The starting design is a nanobody that rests all three binding loops (CDRs) on the strands, loops and helices of its target, thymidylate kinase from Lacticaseibacillus. No binding was measured; all structures and effects described here are computed predictions.

Target: MKLVHIIGADGTGKSTICLELENVLHSSHAHDLYRSNPSLHDFIGIYQLPDNEVVAIISQGDLEQIIKKHIVELEKELNVLSLSFPDLDYLVLTSRSKGAGYCFVRNLCDTKIVGTKRLASVNYFPFRTNKLTLNNNTEMDQKNCLRSSYGKHLSSLDRV

Starting nanobody: EVQLLESGGGLVQPGGSLRLSCAASGRTSKLRTMGWFRQAPGKGREFVATIAVSTGNTYYGDSVKGRFTISRDNSKNTAYLQMNSLRAEDTAVYYCAAVQRVINEYKNPNEFEYWGQGTQVTVSS

Numbering is sequential along each chain. In CDR1, Lys30 forms salt bridges with target Glu53 and Asp89, and Arg32 with target Asp87 and Asp89. In CDR2, Ser54, Thr55 and Asn57 meet the target between Ser82 and Asp87. In CDR3, Gln100 lies against target Asn52, Val102 nestles among target Leu33, Gln48 and Leu83, and Tyr106 hydrogen-bonds to target Ser82.

Each variant carries replacements in the nanobody and is compared with the reference, the best design so far.

## Variant 1

Is changing lysine 30 to serine good or bad for binding?

Result: Bad, by prediction. The variant has no reliable pose. Serine is short and uncharged, so losing the salt bridges to target Glu53 and Asp89 is the likely cause.

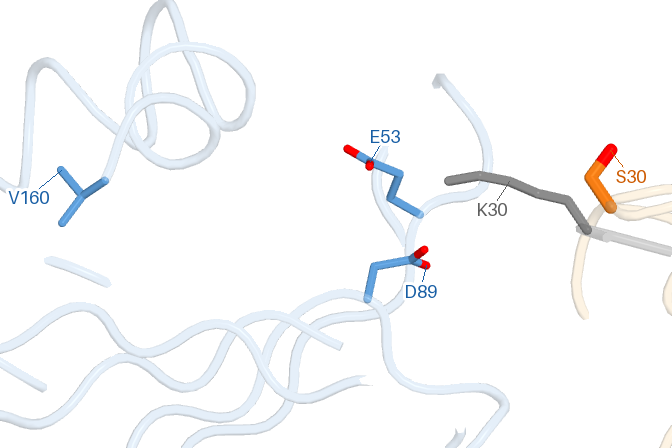
Lysine 30 to serine near target Glu53 and Asp89, with the old side chain gray, the new one orange and target residues blue. These views use one predicted model apiece and draw its polar contacts as dashes; the description keeps to bonds found in a majority of the models.

## Variant 2

What verdict describes the effect on binding of arginine 32 to histidine?

Result: Improvement, as modelled. Arginine's salt bridges and its hydrogen bonds to the backbone of target Asn52 and Asp87 disappear. Histidine instead bonds to the backbone of target Leu81 and leans on target Leu83. Val102 also reaches target Leu81, while Lys30 loses target Glu53. A compact ring may fit beside these leucines better than a long, charged chain. His32 is carried forward.

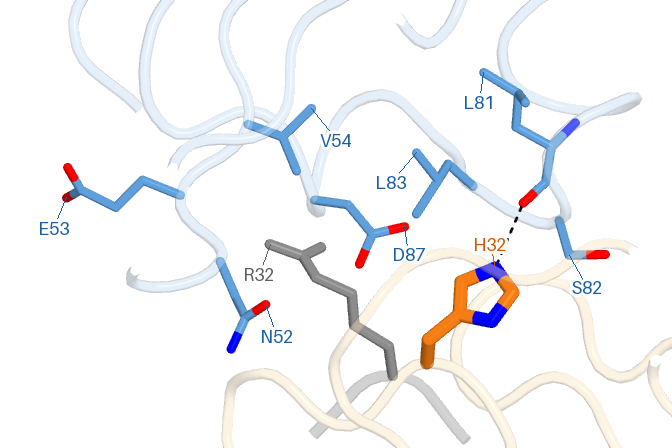
Arginine 32 to histidine, with target Asn52, Leu81, Leu83 and Asp87.

## Variant 3

Does a variant with histidine 32 to threonine, threonine 55 to arginine and valine 102 to leucine bind less well than the reference?

Result: Yes, far less well in the prediction, with no trustworthy pose. All three original residues touch target Leu83, so that hydrophobic contact may be disrupted, though no single replacement can be blamed.

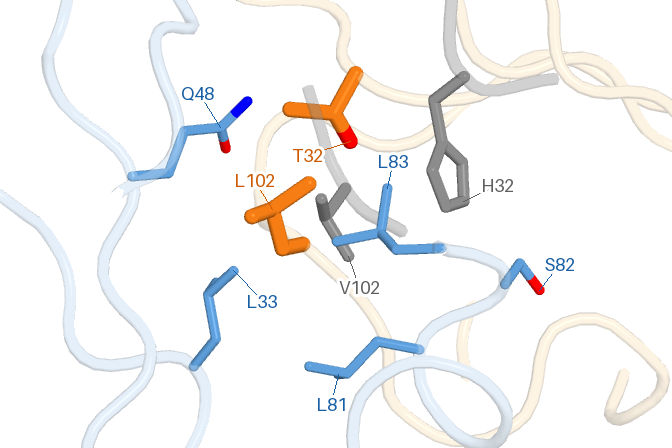
Valine 102 to leucine and histidine 32 to threonine, with target Leu33, Leu81 and Leu83.

## Variant 4

Where does tyrosine 106 to arginine stand relative to the reference?

Result: About level in predicted binding. In this reference, Tyr106 has no lasting target contact, and arginine finds none either. Tyrosine stays.

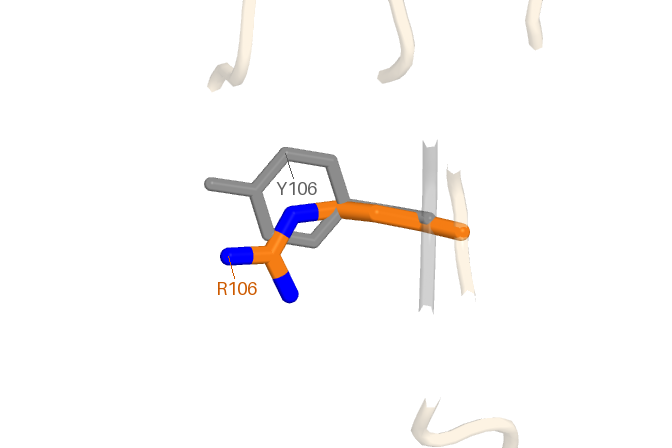
Tyrosine 106 to arginine, with no target residue close enough to draw.

## Variant 5

With tyrosine 59 to phenylalanine, does the nanobody hold on as well as before?

Result: Yes, the expected hold is about the same. Neither ring engages the target from this CDR2 position, so the hydroxyl seems dispensable. The reference is unchanged.

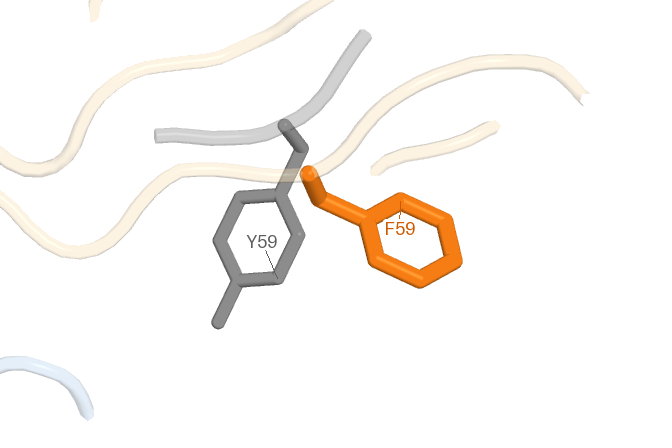
Tyrosine 59 to phenylalanine, with no target residue within drawing range.

## Variant 6

Are histidine 32 to arginine, serine 54 to alanine and valine 102 to phenylalanine together good or bad for binding?

Result: Very bad, as computed, and the pose becomes uncertain. Arginine undoes the earlier gain, alanine lacks the hydroxyl for bonding to target Ser84 and Asp87, and phenylalanine may crowd valine's place among the target leucines. Their shares cannot be separated.

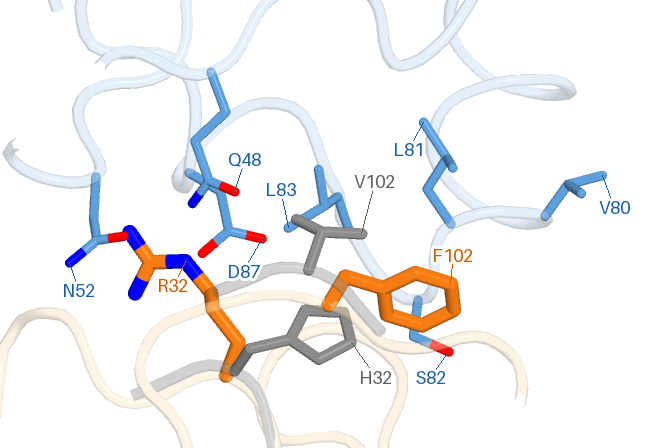
Valine 102 to phenylalanine and histidine 32 to arginine, laid onto the reference pose near target Gln48, Leu81, Leu83 and Asp87.

## Variant 7

What follows for binding from serine 54 to proline?

Result: Decline, predicted to be large. No dependable pose emerges. Proline cannot donate serine's hydrogen bonds to target Ser84 and Asp87, and its rigid ring may also distort CDR2.

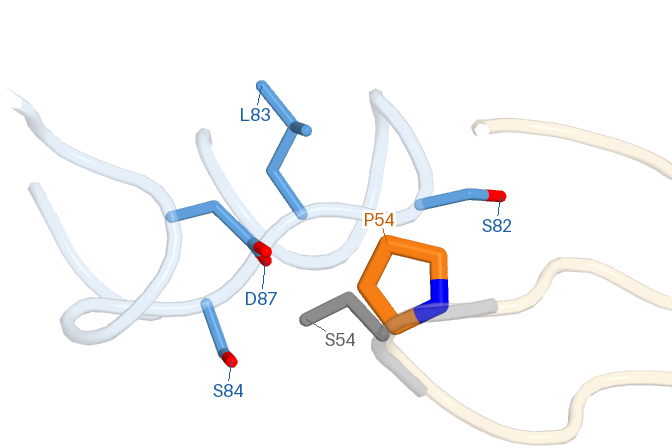
Serine 54 to proline beside target Ser84 and Asp87.

## Variant 8

Does the glutamine 100 to lysine variant bind less well than the reference?

Result: No, it is predicted to bind far better. Lysine keeps the backbone hydrogen bond to target Gln48 and still lies against target Asn52, but gives up glutamine's hydrogen bond to that asparagine. Neighbouring Arg101 gains a bond to target His31. Positive charge may suit this acidic neighbourhood, but the contacts do not explain so large a gain. Lys100 joins His32 in the reference.

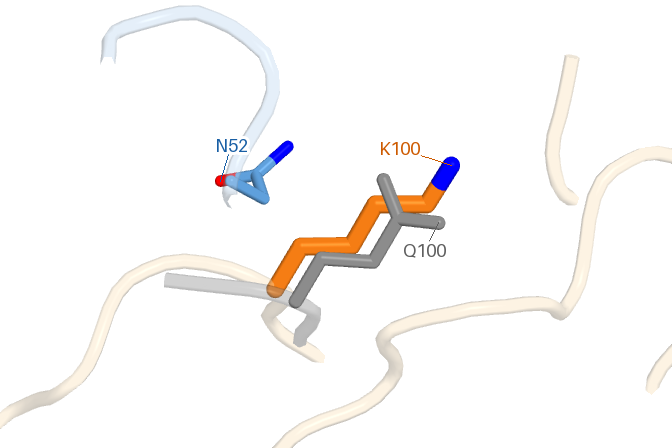
Glutamine 100 to lysine beside target Asn52.

## Variant 9

Where does a variant with asparagine 57 to proline, arginine 101 to glutamate and tyrosine 106 to leucine stand?

Result: Behind the reference in modelled binding. Position 57 loses its faint contact with target Asn79 and Ser82. Glutamate leaves target His31 and only grazes target Gln48 and Asn52. Leucine cannot make the hydrogen bond to target Ser82 that Tyr106 has regained. Thr55 picks up a bond to that serine's backbone, apparently too little to offset the combined changes.

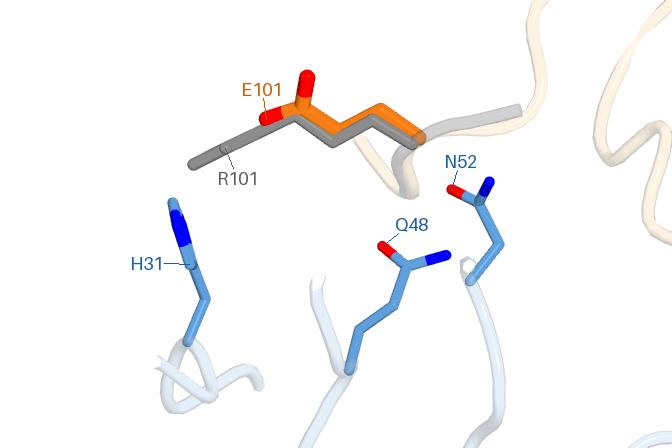
Arginine 101 to glutamate, with target His31, Gln48 and Asn52.

## Variant 10

After proline 109 to glutamate, is the target held as well as before?

Result: Yes, about as well, the prediction suggests. Neither residue makes a stable target contact from this part of CDR3. Arg101 loses its bond to target His31 without evident cost, so that bond probably matters little. Proline stays.

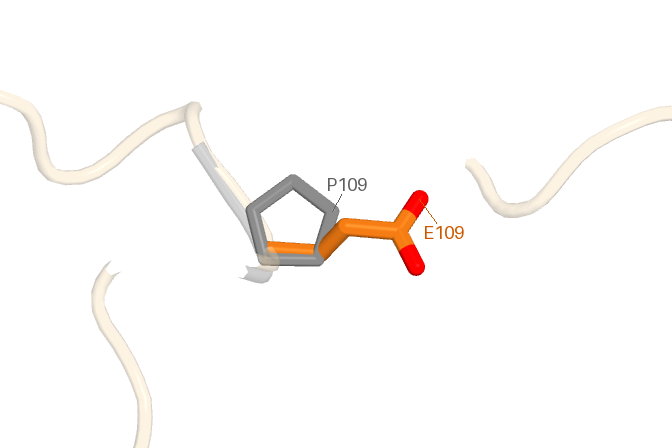
Proline 109 to glutamate, with no target residue near enough to show.

## Variant 11

With Lys100 now present, is tyrosine 59 to phenylalanine good or bad for binding?

Result: Neither, as predicted. Both rings again lack a persistent target contact, and Arg101 again lets go of target His31. The reference stands.

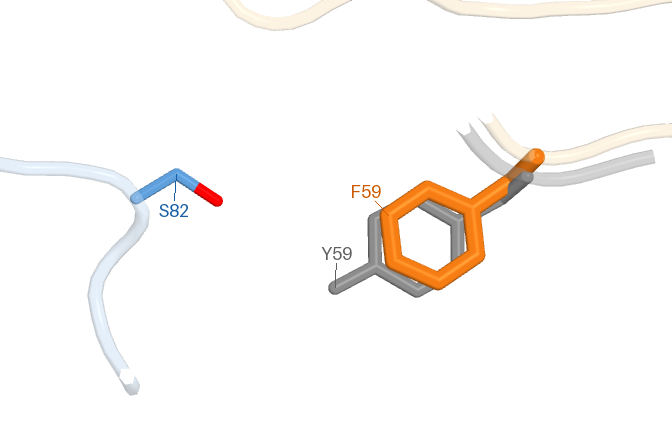
Tyrosine 59 to phenylalanine, with target Ser82.

## Variant 12

Which word sums up binding after alanine 52 to tyrosine, valine 102 to glycine and asparagine 104 to tyrosine?

Result: Decline, a steep one in the model, leaving no credible pose. Glycine removes the side chain that fits against target Leu33, Leu81 and Leu83, a plausible cause. The bulky tyrosines could also interfere, although Ala52 only brushes target Ser82 and Asn104 has no regular contact.

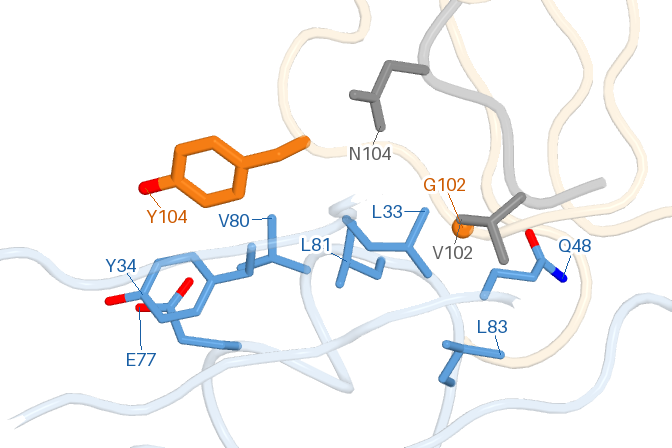
Valine 102 to glycine and asparagine 104 to tyrosine, with target Leu33, Gln48, Leu81 and Leu83.

## Variant 13

Does threonine 33 to valine leave the nanobody binding less well?

Result: No, computed binding is about equal. These similarly sized CDR1 side chains both lack a lasting target contact. Threonine stays.

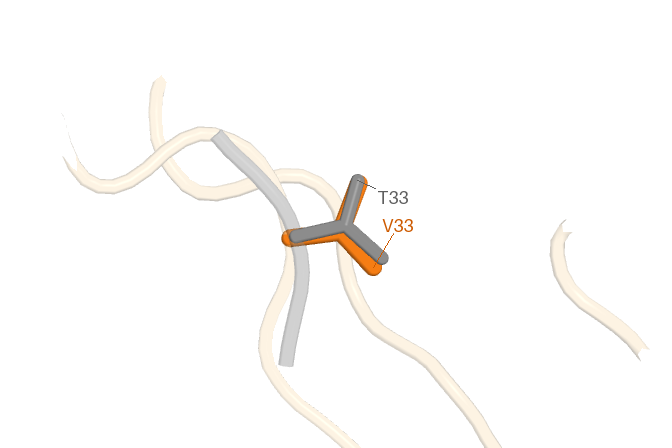
Threonine 33 to valine, with no target residue close enough to draw.

## Variant 14

Where do lysine 30 to glutamine, serine 54 to isoleucine and tyrosine 59 to methionine together place the nanobody?

Result: Far behind the reference in predicted binding, without a convincing pose. Glutamine cannot form the salt bridge to target Asp89, nor isoleucine the side-chain hydrogen bond to target Asp87. Both losses echo earlier single replacements, though methionine may contribute too.

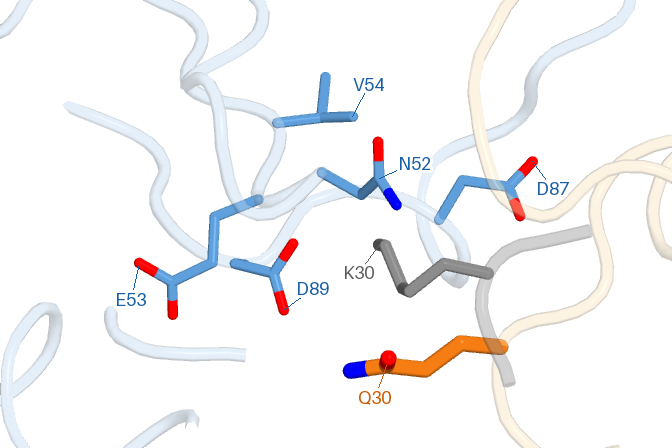
Lysine 30 to glutamine, with target Asn52, Asp87 and Asp89.

## Variant 15

With threonine 33 to valine, tyrosine 106 to arginine and proline 109 to glutamate, does the nanobody still hold on as well?

Result: Yes, and even better by prediction. Arginine takes over tyrosine's hydrogen bond to target Ser82, positions 33 and 109 still make no firm contact, and Arg101 loses target His31. Each replacement was about neutral when tried alone, and the contacts do not explain their joint benefit. All three are kept.

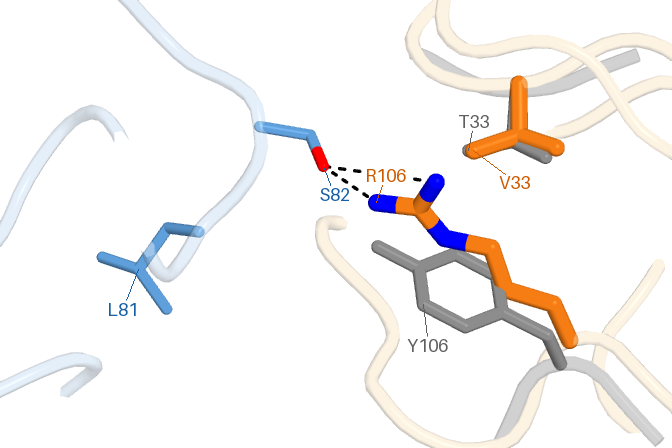
Tyrosine 106 to arginine and threonine 33 to valine, with target Leu81 and Ser82.

## What the target favors

The best design is variant 15, carrying His32, Val33, Lys100, Arg106 and Glu109. Its predicted binding is far better than the starting design's, and its modelled interface is moderately confident.

Final nanobody: EVQLLESGGGLVQPGGSLRLSCAASGRTSKLHVMGWFRQAPGKGREFVATIAVSTGNTYYGDSVKGRFTISRDNSKNTAYLQMNSLRAEDTAVYYCAAVKRVINERKNENEFEYWGQGTQVTVSS

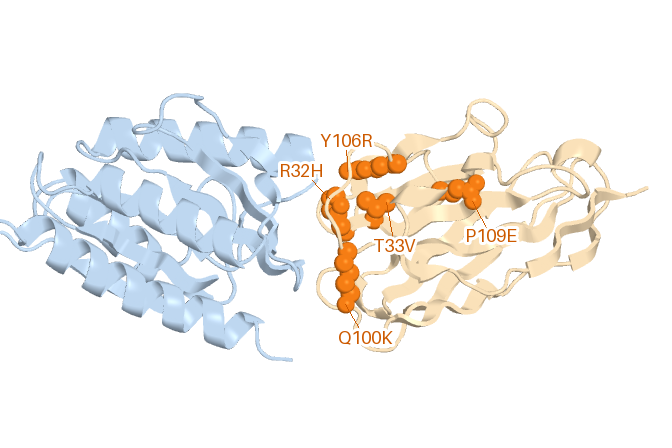
The final complex, with the target pale blue, the nanobody pale orange and side chains that differ from the start as orange spheres.

The predictions favor a positive lysine at position 30 for target Asp89, histidine over arginine at 32 beside target Leu81, and a small hydrogen-bond donor, serine, at 54 for target Asp87. Lysine at 100, against target Asn52, gives the largest gain from a single replacement. Thr55 covers target Ser82 and Leu83, while tyrosine or arginine at 106 can bond to that serine.

Compact, hydrophobic Val102 sits among target Leu33, Leu81 and Leu83, with its backbone bonded to target Gln48. Every variant that enlarges or removes this side chain fares far worse, though always alongside other replacements.

Positions 33, 59 and 109 appear tolerant of the replacements tried singly. The predictions argue against removing the charge at 30, losing the hydroxyl at 54, or reshaping several contacts around the target's leucines at once.